The target is Biogenesis of lysosome-related organelles complex 1 subunit 5, from Botrytis.

Target sequence: MSPNPLSKHKSKRESSDDKKSSSGSEAGSVKLLTKHPDFDQLANDLKRFNLSLNLEYHHVNTGLKAHEIYFQDAMKNLLKASKALADKFEEISKLTARKKRRMDKLDLLKNACGGSKDEAEVVWKKWVEKEIEEEKKKKERERQAEEFKRGACIRSKPQGKP

Starting minibinder: MSKTIEVSLDDVTVRLEFSKDRILGDTVTIEVTRRKGDRTIILRRELINPPNPPREIRRVLIELIAQALEGPNAEEFKKAVLR

Every structure and outcome here is a computed prediction, not an experimental measurement.

## Round 1

The parent, meaning the best design so far, is the starting binder, which the model cannot place confidently on the target. What does Leu9Ile+Glu76Tyr+Ala80Tyr do, in strand 1 and helix 2?

Result: The variant is a poorer predicted binder. Its placement is also uncertain, so contacts cannot say why.

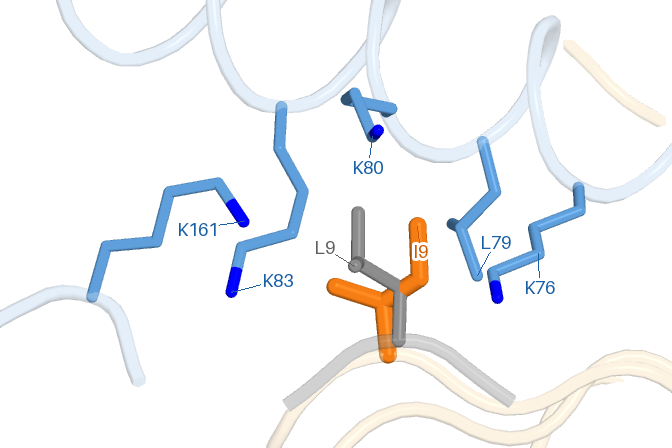
Leu9Ile near target Lys76, Leu79, Lys80 and Lys83, with the old side chain gray, the new orange and the target blue. These views use one predicted model apiece and draw its polar contacts as dashes; the text follows the consensus of the predictions, so the two can differ.

## Round 2

Does it matter if Glu6Met removes a charge from strand 1?

Result: The design is about as likely to bind, by the model, and still has no reliable position. The parent stays.

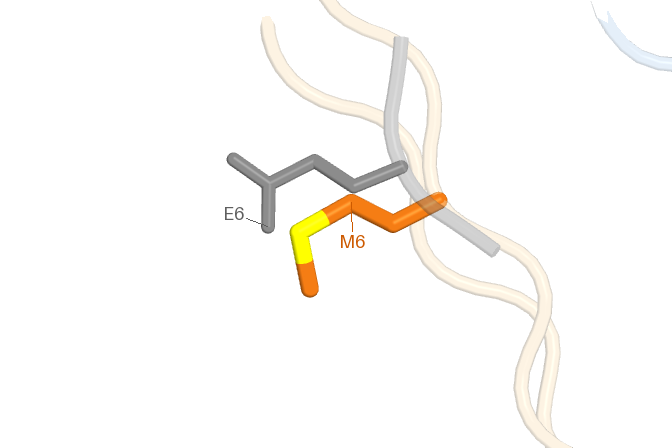
Glu6Met, with no target residue near enough to draw.

## Round 3

What about Ile62Gln+Leu69Gln+Phe77Trp, which makes two helix 1 residues polar and enlarges a ring in helix 2?

Result: This is a poorer predicted binder, with no trustworthy contacts to explain it.

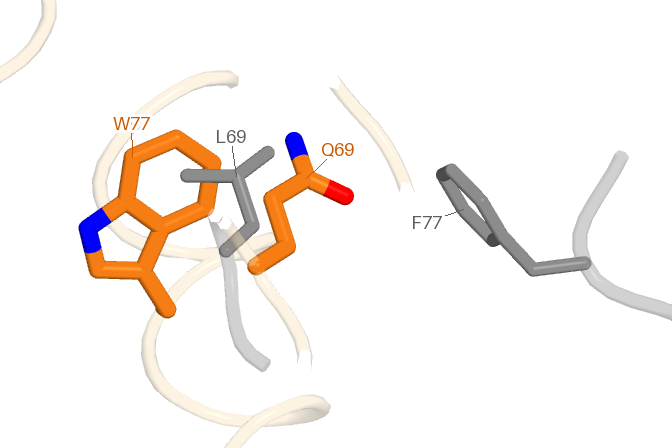
Leu69Gln and Phe77Trp, the old binder overlaid on the new pose, with no target residue nearby.

## Round 4

Val14Arg+Pro53Ile+Arg58Thr adds a charge to strand 2 and takes a proline and a charge from helix 1. How does it fare?

Result: By the model, it is less likely to bind. The placement remains unresolved, as does the cause.

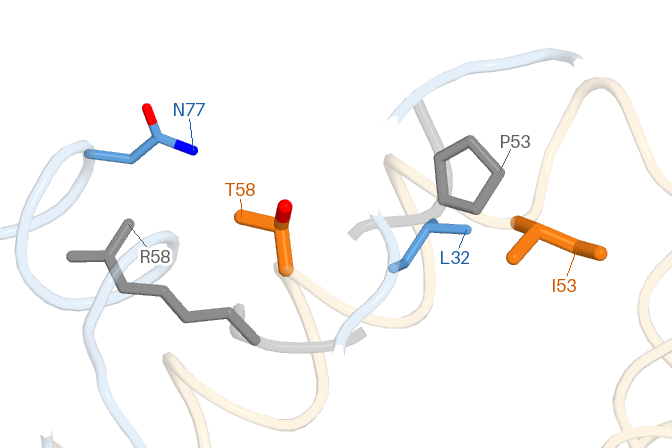
Arg58Thr and Pro53Ile near target Leu32 and Asn77, the old binder overlaid on the new pose.

## Round 5

Leu16, in strand 2, has no dependable contacts. What happens when Leu16Ile moves the branch in its side chain?

Result: A better predicted binder emerges and becomes the parent. It docks confidently, with Ile16 against target Phe71 and Met75. Isoleucine's branch near the backbone favors strands, which may steady this hydrophobic surface.

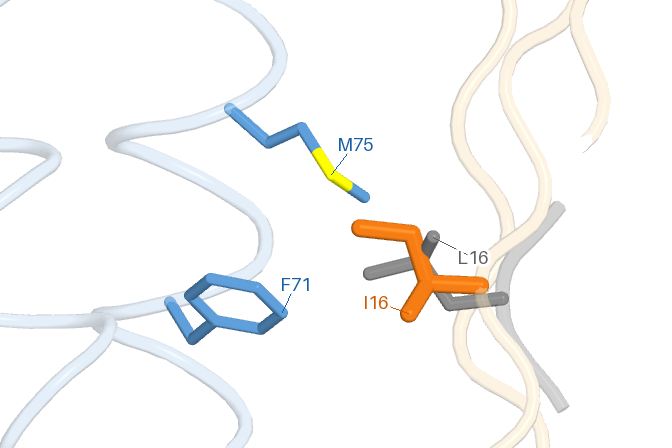
Leu16Ile with target Phe71 and Met75.

## Round 6

In strand 1, Ile5 touches target Glu56, Glu68, Phe71 and Gln72, and Val7 touches Gln72, Met75 and Lys76. Binder Phe77 meets target Leu42, Ser82, Leu85 and Phe89. What follows from Ile5Arg+Val7Leu+Phe77Gln?

Result: The variant is far less likely to bind, by the model, and its docking becomes uncertain. Making two hydrophobic contact residues polar is a plausible cause, though no mutation is tested alone.

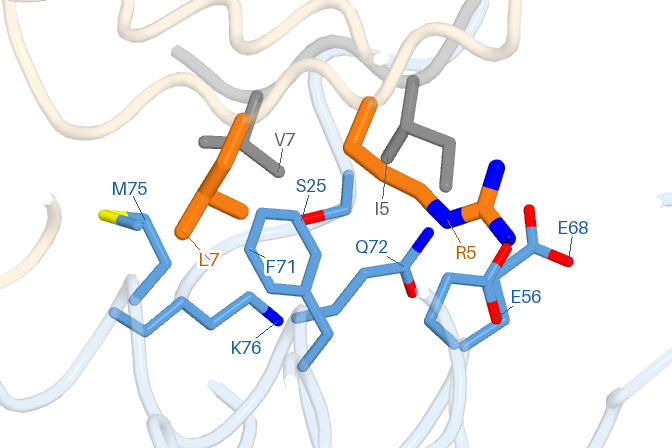
Ile5Arg and Val7Leu with target Glu56, Glu68, Phe71, Gln72, Met75 and Lys76.

## Round 7

Glu70, in helix 1, makes no lasting contact with the target. What does Glu70Phe bring?

Result: It gives a far better predicted binder, the new parent. Phe70 rests on target Leu85, Ala86 and Phe89, a nonpolar patch that probably suits a ring better than a carboxylate. Binder Ile5 gains target Met75 and Val81 gains Phe39, while Ile65 leaves Leu79 and Phe77 leaves Phe89.

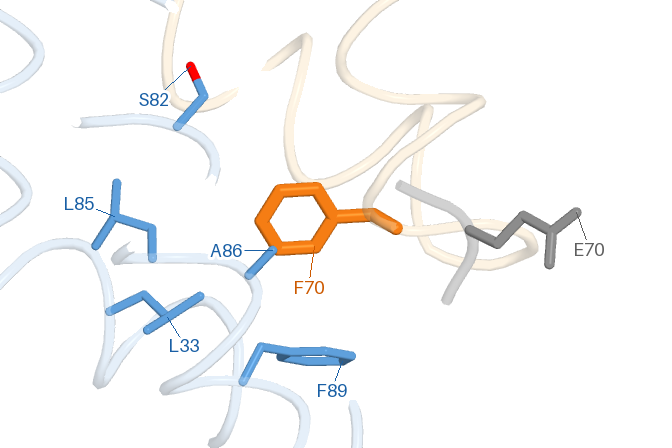
Glu70Phe with target Leu85, Ala86 and Phe89, the old binder overlaid on the new pose.

## Round 8

Binder Leu9 lies against target Leu79 and Lys80, and loop residue Asp38 has no regular partner. Binder Arg58 touches target Leu46 and hydrogen-bonds to Asn50. Where does Leu9Glu+Asp38Gly+Arg58Ser lead?

Result: The design is more likely to bind, by the model, and all three mutations carry forward. Glu9 keeps leucine's contacts and adds a salt bridge to target Lys76, Ser58 retains the Asn50 bond, and Gly38 stays clear. The binder's backbone at Glu6 and Ser8 now bonds to target Gln72 and Lys76, though Ile16 loses Phe71. An acid among lysines may help, but the credit cannot be divided.

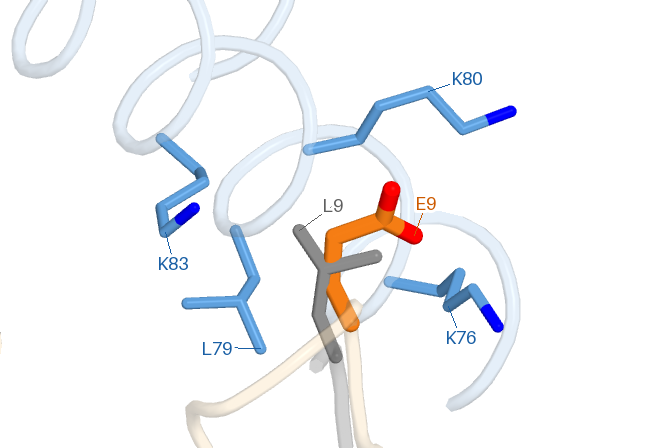
Leu9Glu with target Lys76, Leu79, Lys80 and Lys83.

## Round 9

Binder Glu6 bonds through its backbone to target Gln72. In helix 1, Pro54 touches target Leu53, Asn54 and Tyr57, while Arg55 has no stable contact. What comes of Glu6Thr+Pro54Ala+Arg55Glu?

Result: The parent stays, as this is a poorer predicted binder. Thr6 keeps the backbone bond and Glu55 grazes target Asn50, but Ala54 misses Tyr57. Losing that contact, or proline's rigidity, may be the cost.

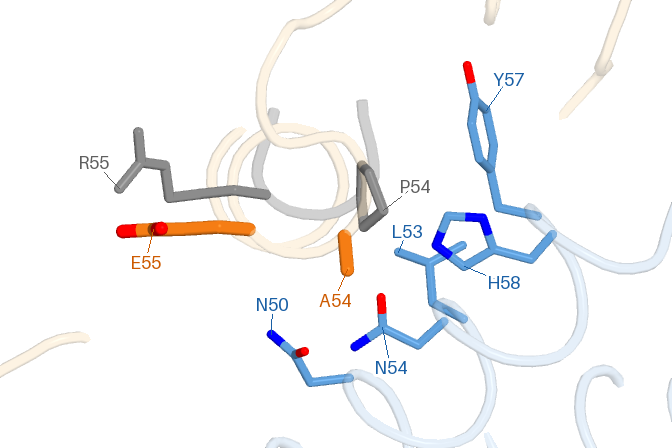
Pro54Ala and Arg55Glu with target Asn50, Leu53, Asn54, Tyr57 and His58.

## Round 10

In strand 2, Phe18 contacts target Leu53, Glu56, Tyr57, Val60 and Phe71, while Lys20 only brushes Val60 and Asn61. Binder Arg55 is still unpartnered. How does Phe18Ile+Lys20Arg+Arg55Glu compare?

Result: It is a better predicted binder and takes over as parent. Ile18 keeps only target Tyr57 and Val60. Arg20 lies against both, hydrogen-bonds to Tyr57's backbone, and bonds through its own backbone to Asn61. Glu55 finds no steady partner, and binder Ile5 and Glu6 lose target Glu56 and Gln72, respectively. Arginine's new bonds may outweigh the losses, though its effect is not isolated.

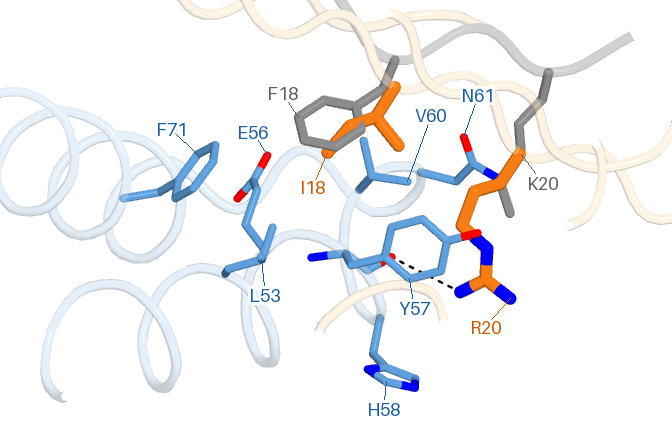
Phe18Ile and Lys20Arg with target Leu53, Glu56, Tyr57, Val60, Asn61 and Phe71.

## Round 11

Binder Ile16 touches target Met75, Phe70 covers Leu85, Ala86 and Phe89, and Val81 meets Phe39. What is the effect of Ile16Asn+Phe70Met+Val81Ala?

Result: By the model, binding is much less likely. Asn16 still touches target Met75, but Met70 misses Leu85, and Ala81 shifts to Leu42. Binder Pro54 and Ile62 also lose target Tyr57 and Leu78, although Pro54 and Phe77 gain other contacts. Thinner hydrophobic packing at several sites probably contributes.

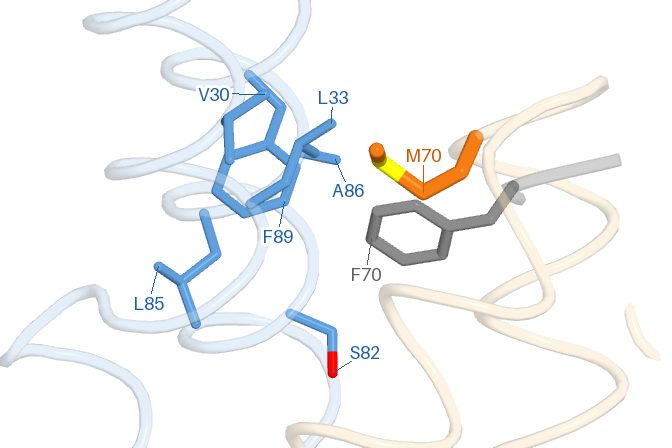
Phe70Met with target Leu85, Ala86 and Phe89.

## Round 12

Binder Ser58 hydrogen-bonds to target Asn50. What if Ser58His puts a ring there?

Result: The variant is a far poorer predicted binder. His58 leans on target Phe49 without bonding to Asn50, and binder Arg20 loses its bond to Asn61. The larger arginine also bonded to Asn50, so geometry seems a likelier problem than size alone.

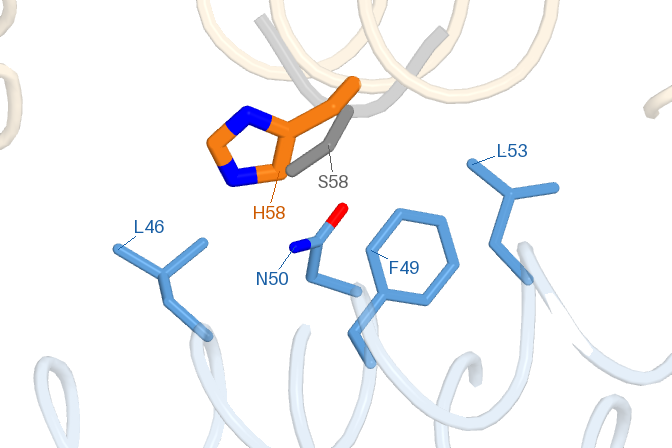
Ser58His with target Leu46, Phe49, Asn50 and Leu53.

## Round 13

Pro53, in helix 1, rests against target Tyr57. How does Pro53Val do?

Result: This design is much less likely to bind, by the model. Val53 still touches Tyr57, so the local contact does not explain it. Binder Ile18 loses target Val60 and Arg20 loses its Asn61 bond, suggesting that proline's fixed backbone helps position the neighboring structure.

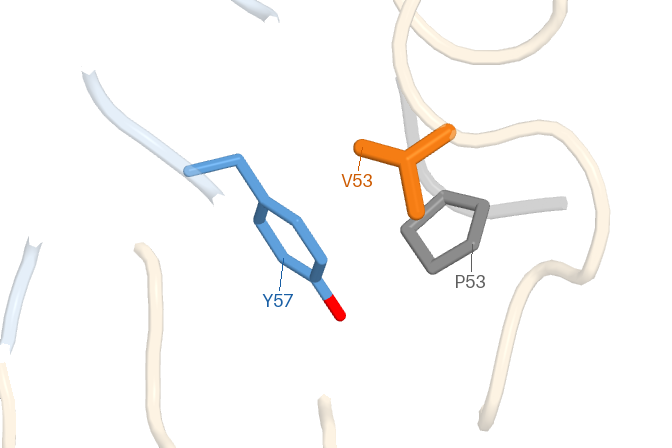
Pro53Val with target Tyr57.

## Round 14

Leu43, in strand 4, has no consistent target contact. Does Leu43Tyr make a difference?

Result: It is a roughly equal predicted binder, and the parent stays. Tyr43 also lies outside the interface, which probably explains the indifference.

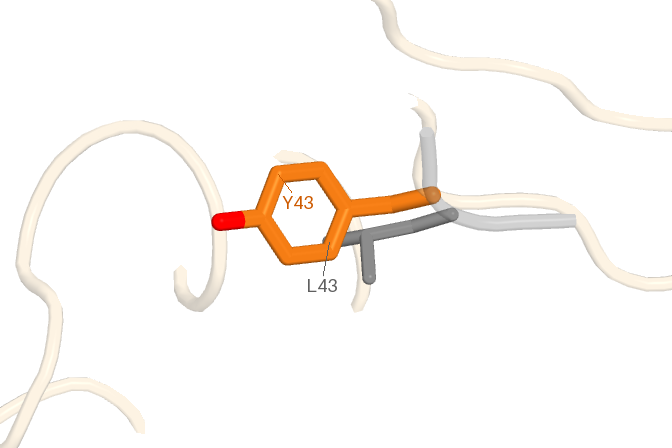
Leu43Tyr, with no target residue close enough to show.

## Round 15

Binder Ile18 and Arg20 share target Tyr57 and Val60, Arg20 bonds to Tyr57 and Asn61, and Phe70 sits on Leu85, Ala86 and Phe89. What does Ile18Val+Arg20Gln+Phe70Leu do?

Result: A far poorer predicted binder results, and the model can no longer place it reliably. Shrinking side chains at both ends of the interface may remove too much, but no single mutation can be blamed.

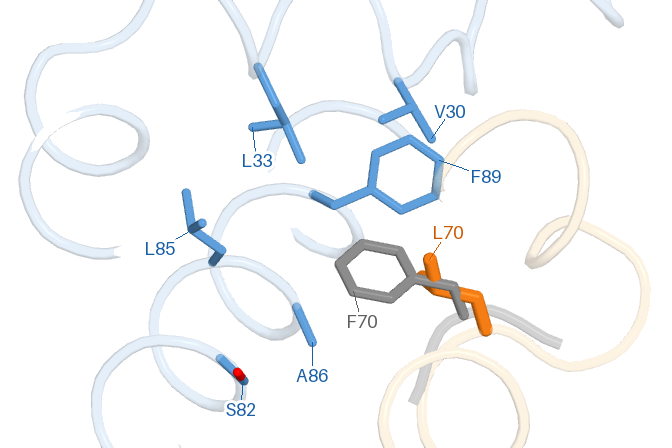
Phe70Leu near target Leu85, Ala86 and Phe89, the variant overlaid on the parent's pose.

## What the target wants

The best design comes from round 10. It is a far better predicted binder than the start and carries Leu9Glu+Leu16Ile+Phe18Ile+Lys20Arg+Asp38Gly+Arg55Glu+Arg58Ser+Glu70Phe.

Final sequence: MSKTIEVSEDDVTVRIEISRDRILGDTVTIEVTRRKGGRTIILRRELINPPNPPEEISRVLIELIAQALFGPNAEEFKKAVLR

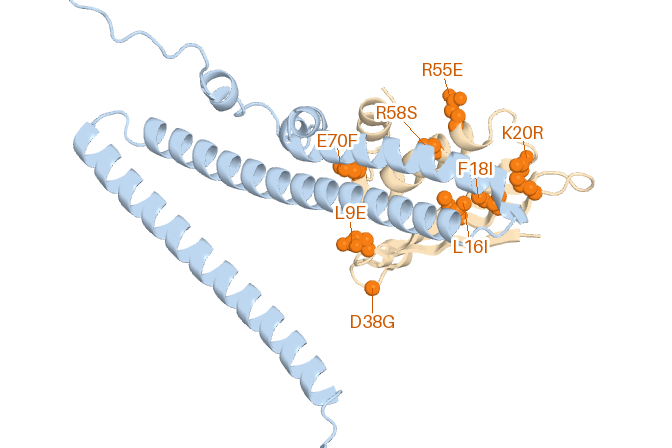
The final complex, target pale blue and binder pale orange, with side chains that differ from the start as orange spheres.

The predictions favor hydrophobic side chains along the target's helices. Binder Ile5, Val7, Val14 and Ile16 gather around target Met75, while Phe70 covers Leu85, Ala86 and Phe89. Single mutations support isoleucine at 16 and phenylalanine at 70.

Around target Tyr57, the model favors binder Pro53, with Pro54, Ile18 and Arg20 supported only through combined mutations. Position 58 appears to need a hydrogen-bond partner for target Asn50, such as serine.

Complementary charges complete the modelled interface. Binder Glu9 pairs with target Lys76, Asp10 and Asp11 with Lys83, Lys3 with Glu56 and Glu68, and Lys36 with Glu90.

The predictions argue against valine at binder position 53 and histidine at 58 and, less directly, against making the hydrophobic contacts at 5, 16 and 77 polar or giving up the ring at 70.